User: The target is the plasmid stabilization system protein from the Patescibacteria group.

Target sequence: MYIIKFTPTGKKDFESLPNNIKKRVQEKLRSNALLPNPLIRAKPLVDLPPSTHRFRIGKYRASFYIENKIIFIERLETRGRAYQR

Starting minibinder sequence: SERRFLRRIDNLLVRNGLSQEDIDDIIDAADNIANAVAQGESAAAIQFLIDEFINTMKKAASPETVEQGIAILEEFLREQ

Modelled complex:
Amino acid sequence: MYIIKFTPTGKKDFESLPNNIKKRVQEKLRSNALLPNPLIRAKPLVDLPPSTHRFRIGKYRASFYIENKIIFIERLETRGRAYQR
Amino acid sequence: SERRFLRRIDNLLVRNGLSQEDIDDIIDAADNIANAVAQGESAAAIQFLIDEFINTMKKAASPETVEQGIAILEEFLREQ
């Protein structure tokens, strides 16, 4: 089981979300953290240090890195998914 | 390709009138499968993700829509 923490930038991004989106993001992050290997729900990143991976949460992306079984959320941002439909 | 797979799932769900929230949940589950396949994850990990996709669809969609979603997934997996 992993622990979710936000870096200062990740916390700022999270606090800026609408309340219903905050709840959905928290539920998805907690669900991912319960897995033995949360990376099976993640995509690797190569160009966004210190983040190594990202989670997909609807139209949002949570970039993160892991240290000592702590998932550090660095950014929460949209990718414009709604325009693809 | 992964893009075609995700687009086909999205079109199916829109065509069948699912809510945006349900579409997002199902597309998230489908994308996890595609990423796991591309990364060479174990068969057990991929099967876990397939089961999640199917269960997520069953919560939101008719049995007929679920069958169509499974068929689209099977075609994608055959292409890999």
């Amino acid at each position: 089981m992993y622990i979710i923490k936000f870096t200062p930038t990740g916390k700022k991004d999270f606090e800026s979300l609408p309340n219903n989106i905050k709840k959905r993001v928290q539920e998805k992050l907690r669900s991912n953290a319960l897995l033995p290997n949360p990376l099976i729900r993640a995509k690797p990143l190569v160009d966004l240090p210190p983040s190594t991976h990202r989670f997909r949460i609807g139209k949002y992306r949570a970039s993160f890195y892991i240290e000592n079984k702590i998932i550090f959320i660095e950014r929460l941002e949209t990718r414009g998914r709604a325009y693809q439909r | 390709s992964e893009r075609r797979f995700l687009r086909r799932i999205d079109n199916l769900l829109v065509r069948n009138g699912l809510s945006q929230e349900d579409i997002d949940d199902i597309i998230d589950a489908a994308d996890n499968i595609a990423n796991a396949v591309a990364q060479g994850e174990s068969a057990a990990a991929i099967q876990f993700l397939i089961d999640e996709f199917i269960n997520t669809m069953k919560k939101a969609a008719s049995p007929e829509t679920v069958e169509q979603g499974i068929a689209i997934l099977e075609e994608f997996l055959r292409e890999q």

All structures are modelled, and their effects on binding are predicted rather than measured.

Would Q20E with D31E in the binder help or hurt the interaction?

Expert: Hurt, and badly, in the prediction. Binder Q20 has no steady target contact, but D31, also in helix 2, forms a salt bridge with target R56. The variant cannot be placed reliably on the target. Glutamate's extra length may spoil that pairing, though the two changes are not separated. The starting design remains the reference.

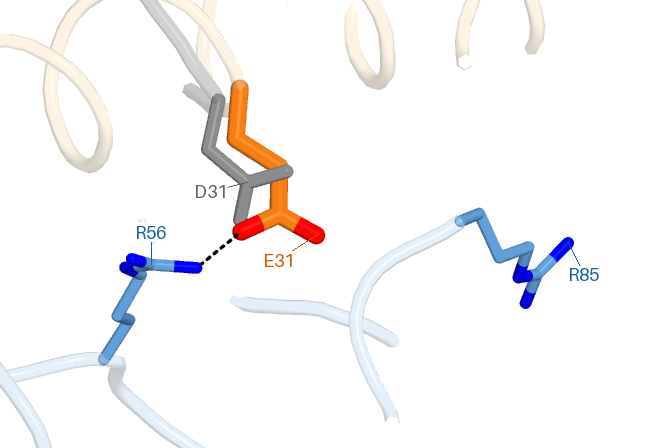
D31E is shown near target R56 and R85, with the old side chain gray, the new one orange and target residues blue. Here and below, any dashes link polar atoms that lie close in one sampled model; some don't hold up in repeat predictions, and the text doesn't count them.

User: Which direction does affinity move with D31W and F48W?

Expert: Sharply downward, as modelled. D31W removes the charge facing target R56, while F48W enlarges a helix 3 ring resting against target L35 and I40. No dependable binding arrangement emerges, and either change could be responsible.

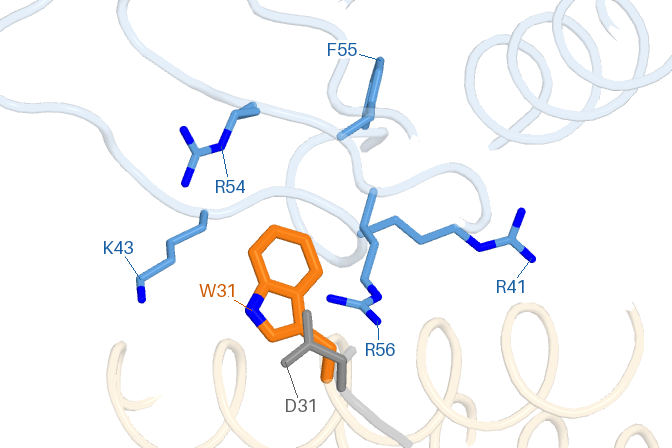
D31W is shown with target R41, K43, R54, F55 and R56.

User: If we introduce N32E and L49A, should we expect improvement?

Expert: No, expect a decline. Binder N32 in helix 2 lies against target R41, and binder L49 in helix 3 against target I40. The variant sits differently: E32 forms salt bridges with target R54 and R61, while the small A49 has no steady partner. The new charge pairs apparently do not make up for leaving the original fit.

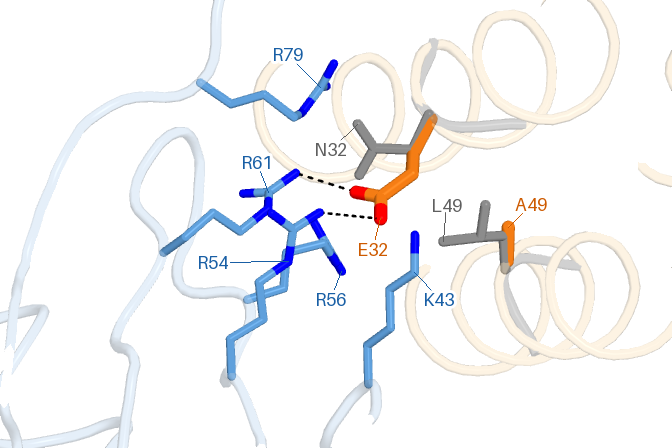
N32E and L49A are shown with target K43, R54, R56, R61 and R79, the old binder overlaid on the new pose.

User: Following N35Q, how does the binder compare with the reference?

Expert: It is predicted to bind far worse. Binder N35 in helix 2 rests against target K43, whereas the Q35 variant finds no convincing placement. Glutamine keeps the amide and adds just one methylene, which suggests that length matters here.

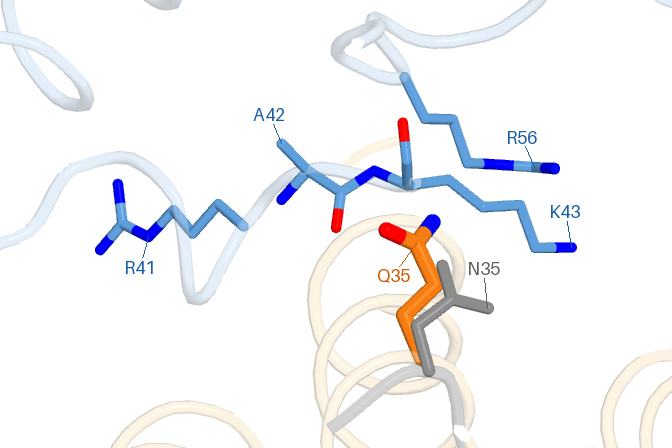
N35Q is shown with target R41, A42, K43 and R56.

User: Is the A45D variant a tighter or a looser binder than the reference?

Expert: Tighter, by prediction. In helix 3, binder A45 only grazes target I40, while the larger aspartate settles against it. Binder E21 also gains close contact with target R24. Aspartate is an unusual partner for isoleucine, so the benefit may come from added surface contact or the site's generally positive charge. A45D is carried forward in the new reference.

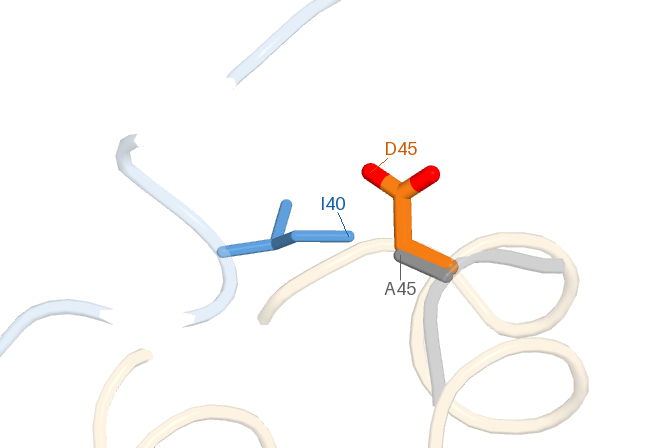
A45D is shown beside target I40.

User: What do L6V and L49R together do to affinity?

Expert: They greatly reduce predicted affinity. Binder L6 in helix 1 only brushes target R56, while L49 makes a hydrophobic contact with target I40. The variant has no reliable docked position. Arginine plausibly suits neither that nonpolar partner nor the nearby target R41, although L6V may also disturb the binder's fold.

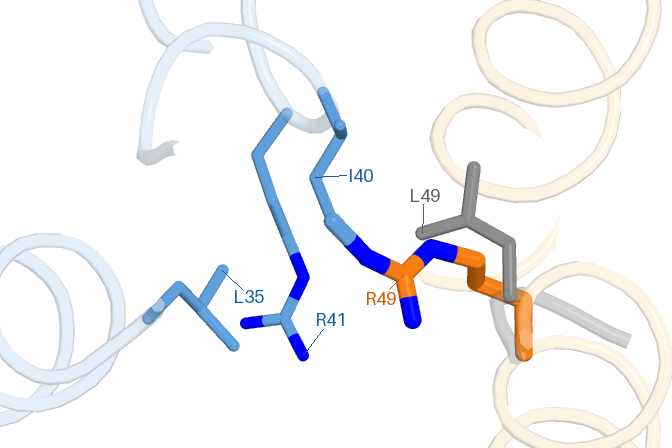
L49R is shown with target L35, I40 and R41.

User: Would E21R with K58E help or hurt?

Expert: Hurt, according to the prediction. Binder E21 in helix 2 meets target R24 through a salt bridge, a backbone hydrogen bond and close packing. The new arginine pairs with target E27 but brings positive charge near target R24, a likely penalty. Binder position 58 in helix 3 has no steady target contact either way.

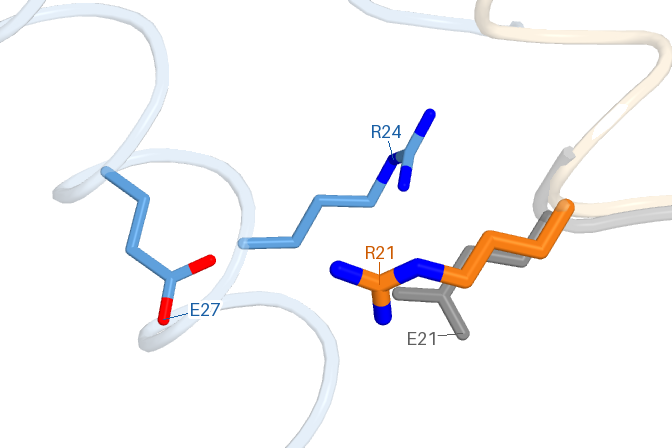
E21R is shown with target R24 and E27.

User: Which way does affinity move with D28N and Q39Y?

Expert: Steeply downward, as computed. In helix 2, binder D28 forms a salt bridge with target R56, touches target I57 and hydrogen-bonds to the target's G58 backbone. Binder Q39 hydrogen-bonds to the target's A42 backbone and lies against target P44. The variant has no trustworthy placement, which could reflect the lost charge, the bulky ring or both.

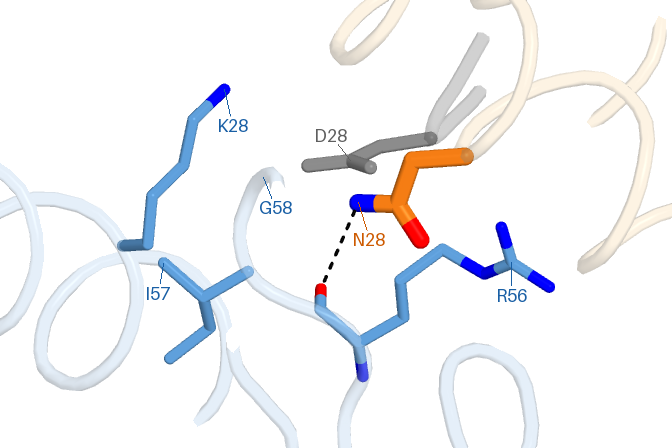
D28N is shown with target K28, R56, I57 and G58.

User: Should we expect D31E with L49I to improve the binder?

Expert: No, expect a large decline. Both changes preserve chemical character but alter shape, at the salt bridge to target R56 and the hydrophobic contact with target I40, respectively. The binding geometry becomes uncertain. Both variants containing D31E fare poorly, which casts suspicion on it without isolating it.

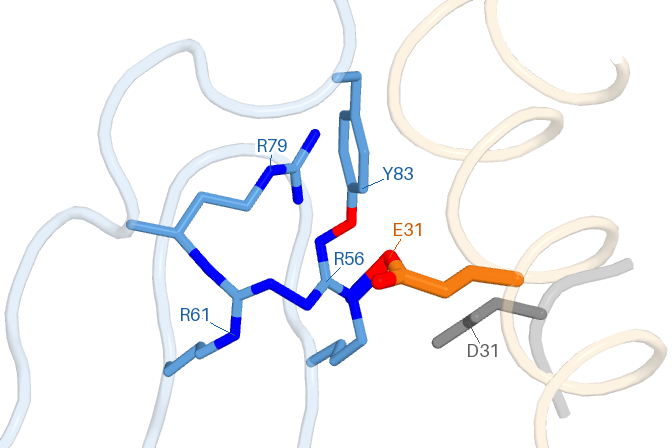
D31E is shown with target R56, R61, R79 and Y83.

User: After D24Y, how does binding compare with the reference?

Expert: It is predicted to be much weaker. Binder D24 in helix 2 sits against target G58, and with tyrosine no clear docking arrangement emerges. Glycine has no side chain, so this is a close approach to the target's backbone, probably with little room for a ring.

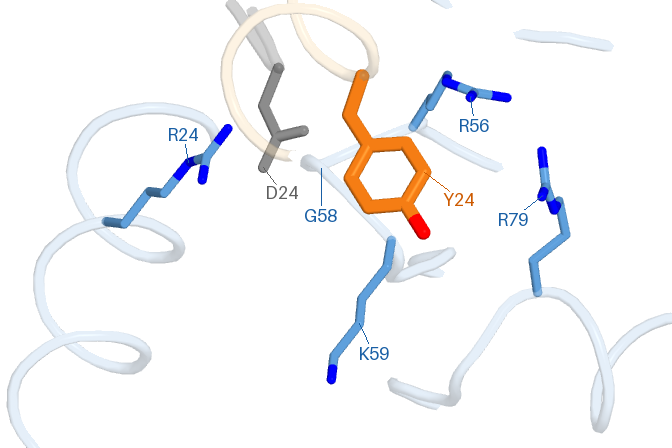
D24Y is shown with target R24, R56, G58, K59 and R79.

User: Is the D24K variant tighter or looser?

Expert: Far looser, as modelled. The aspartate's contact with target G58 again gives way to an uncertain placement. Lysine may be repelled by target R24 and K59. Since neutral tyrosine also does poorly, the shared problem is more likely added size, lost negative charge or both.

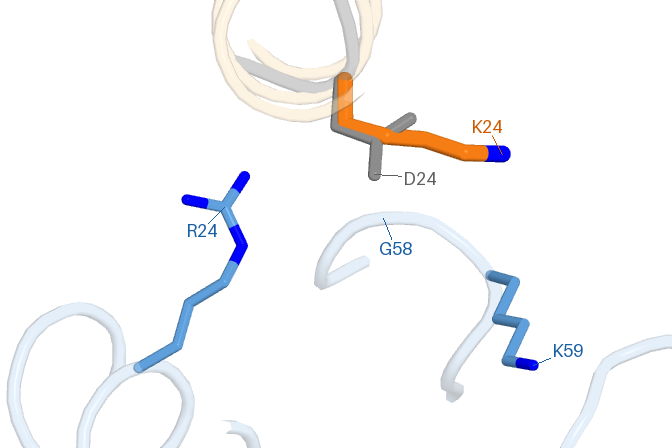
D24K is shown with target R24, G58 and K59, the variant overlaid on the earlier design's pose.

User: What does D28I do to affinity?

Expert: It cuts predicted affinity severely. Isoleucine's side chain can make neither the salt bridge to target R56 nor the hydrogen bond to the target's G58 backbone, and the variant lacks a credible bound position. Hydrophobic bulk seems no substitute for those polar contacts.

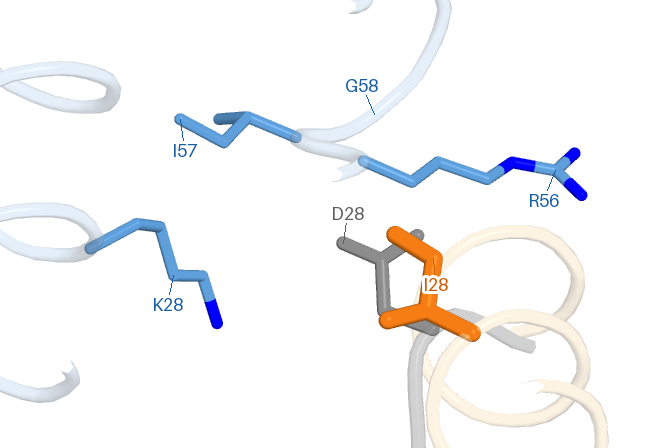
D28I is shown with target K28, R56, I57 and G58.

User: Would E21Y with D22S help or hurt?

Expert: Help, in the prediction. Binder Y21 gives up the salt bridge with target R24 but still lies against that arginine, and it adds a hydrogen bond to target N20. Neighbouring binder position 22 has no steady target contact before or after. The contacts point to tyrosine, though its effect is not separated from that of D22S. Both changes join A45D in the reference.

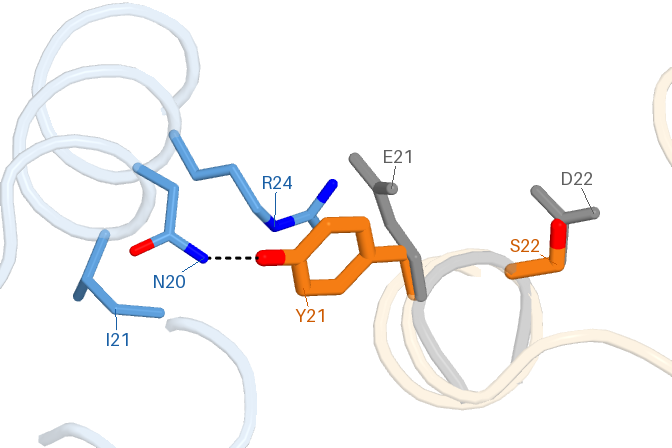
E21Y and D22S are shown with target N20, I21 and R24.

User: Which direction does affinity take with Y21H?

Expert: Downward, by prediction. Histidine hydrogen-bonds to target R24, but loses tyrosine's packing against that residue and its hydrogen bond to target N20. The larger ring and its hydroxyl seem better able to engage both partners, so binder Y21 stays.

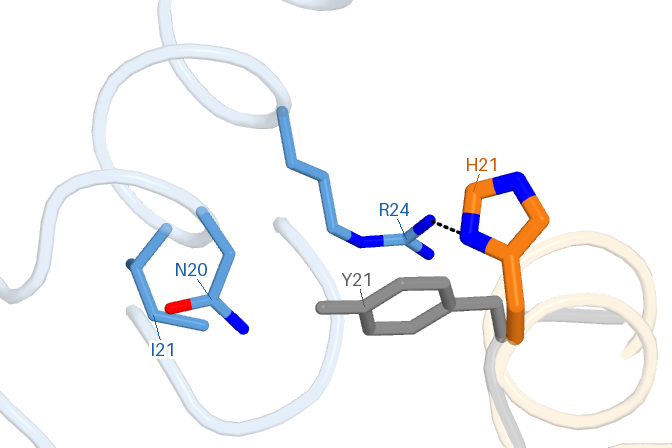
Y21H is shown with target N20, I21 and R24.

User: If we introduce E52D, should the binder improve?

Expert: No, expect no meaningful change. Either acid at this helix 3 position forms a salt bridge with target R41, whose flexible side chain may absorb the difference in reach. The reference keeps E52.

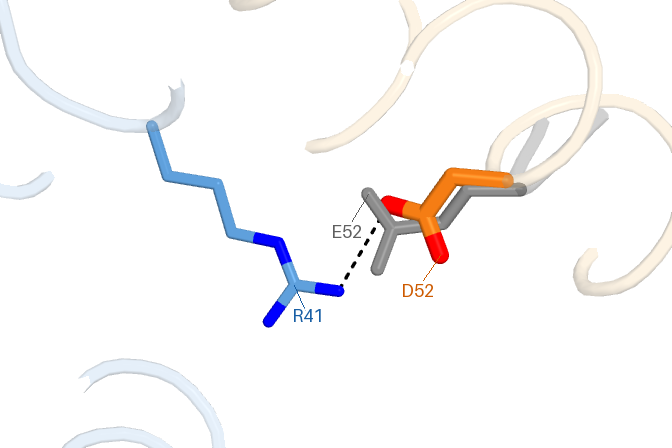
E52D is shown beside target R41.

User: Following D28Q, how does the binder compare with the reference?

Expert: It is expected to bind far worse. In the current reference, binder D28 pairs with both target K28 and R56, besides contacting target I57 and the G58 backbone. With glutamine, no reliable complex emerges. Asparagine, isoleucine and glutamine all lack the negative charge, which suggests that the carboxylate is central here.

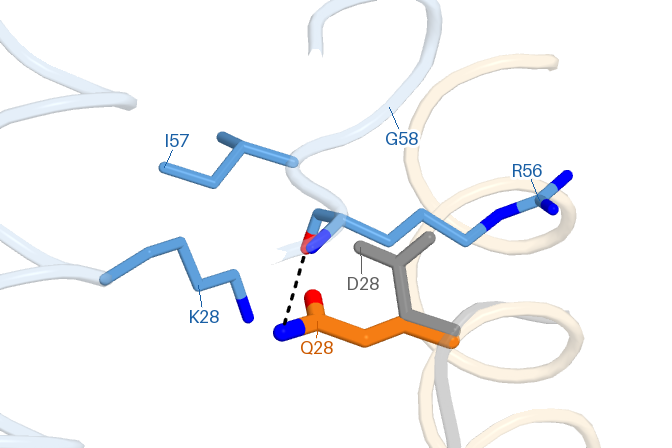
D28Q is shown with target K28, R56, I57 and G58.

User: Relative to the reference, is D31Y tighter or looser?

Expert: Much looser, as computed. Tyrosine still leans against target R56 but cannot form the salt bridge, and binder D28 loses its own bridge to target K28. This single change suggests that position 31 needs charge pairing as well as contact, and that disturbing it affects the neighbouring helical turn.

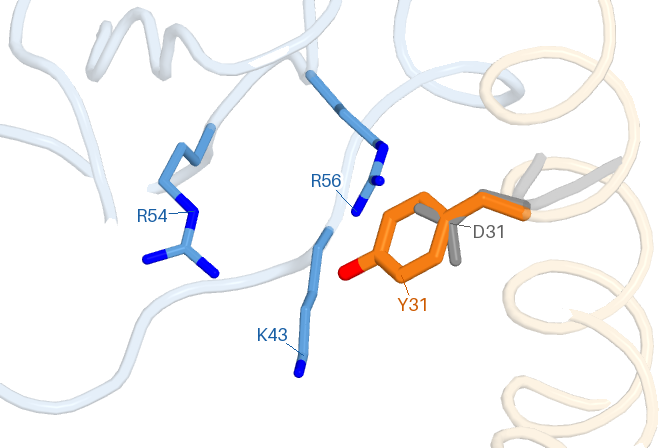
D31Y is shown with target K43, R54 and R56.

User: What does D25N do to affinity?

Expert: It reduces predicted affinity. Binder D25 in helix 2 forms salt bridges with target R24 and K28, whereas asparagine offers only a hydrogen bond to target R24. Binder Y21 also loses its hydrogen bond to target N20. With size nearly unchanged, the missing charge is the likely cause.

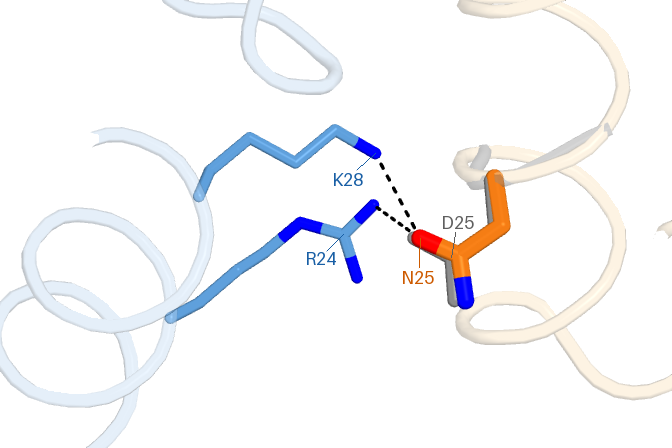
D25N is shown with target R24 and K28.

User: Would E41F help or hurt the interaction?

Expert: Help greatly, according to the prediction. Binder E41 sits in a loop with no steady target contact, while phenylalanine reaches target L39 and I40. Covering those nonpolar side chains probably extends the hydrophobic patch that helix 3 already uses. E41F is carried forward.

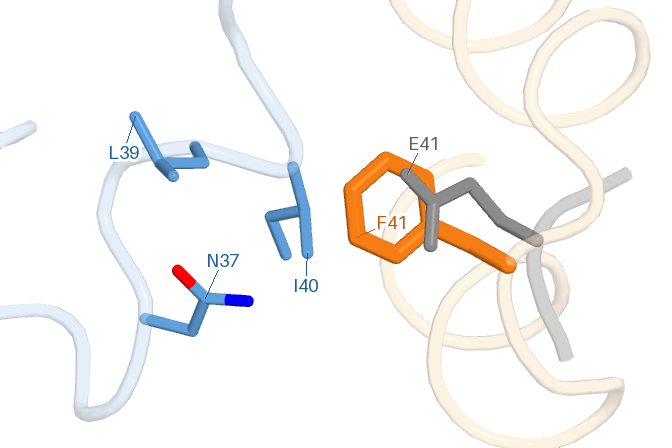
E41F is shown with target N37, L39 and I40.

User: Which design is best overall?

Expert: The one combining E21Y, D22S, E41F and A45D. It is predicted to bind far better than the start, and its interface is modelled with confidence.

Final sequence: SERRFLRRIDNLLVRNGLSQYSIDDIIDAADNIANAVAQGFSAADIQFLIDEFINTMKKAASPETVEQGIAILEEFLREQ

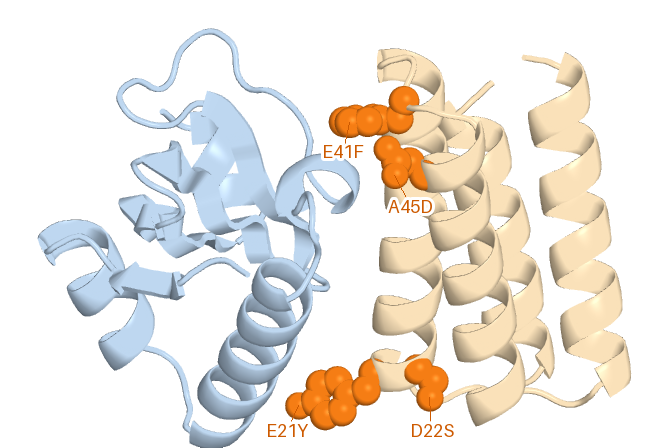
The whole final complex is shown with the target pale blue, the binder pale orange and the side chains that differ from the start as orange spheres.

User: What does this target want from a binder?

Expert: The predictions favor short acidic side chains along helix 2, facing the target's positive charges. Binder D25 pairs with target R24 and K28, binder D28 with target K28 and R56, and binder D31 with target R56. They also favor a compact D24 against target G58, N35 against target K43, and a tyrosine at 21 spanning target N20 and R24. Binder N32 and Q39 add contacts along target residues 41 to 44, though neither is changed alone.

Beside that polar face, they favor covering target L35, L39 and I40 with the binder's hydrophobic F41, F48 and L49, with D45 also touching target I40. Either acid serves at binder position 52, opposite target R41.

The changes they disfavor are removing the charge at binder positions 25, 28 or 31, putting a bulky or positive residue at 24, and lengthening 35. Arginine at 21 or 49 and glutamate at 31 also look best avoided, though that evidence comes only from paired changes.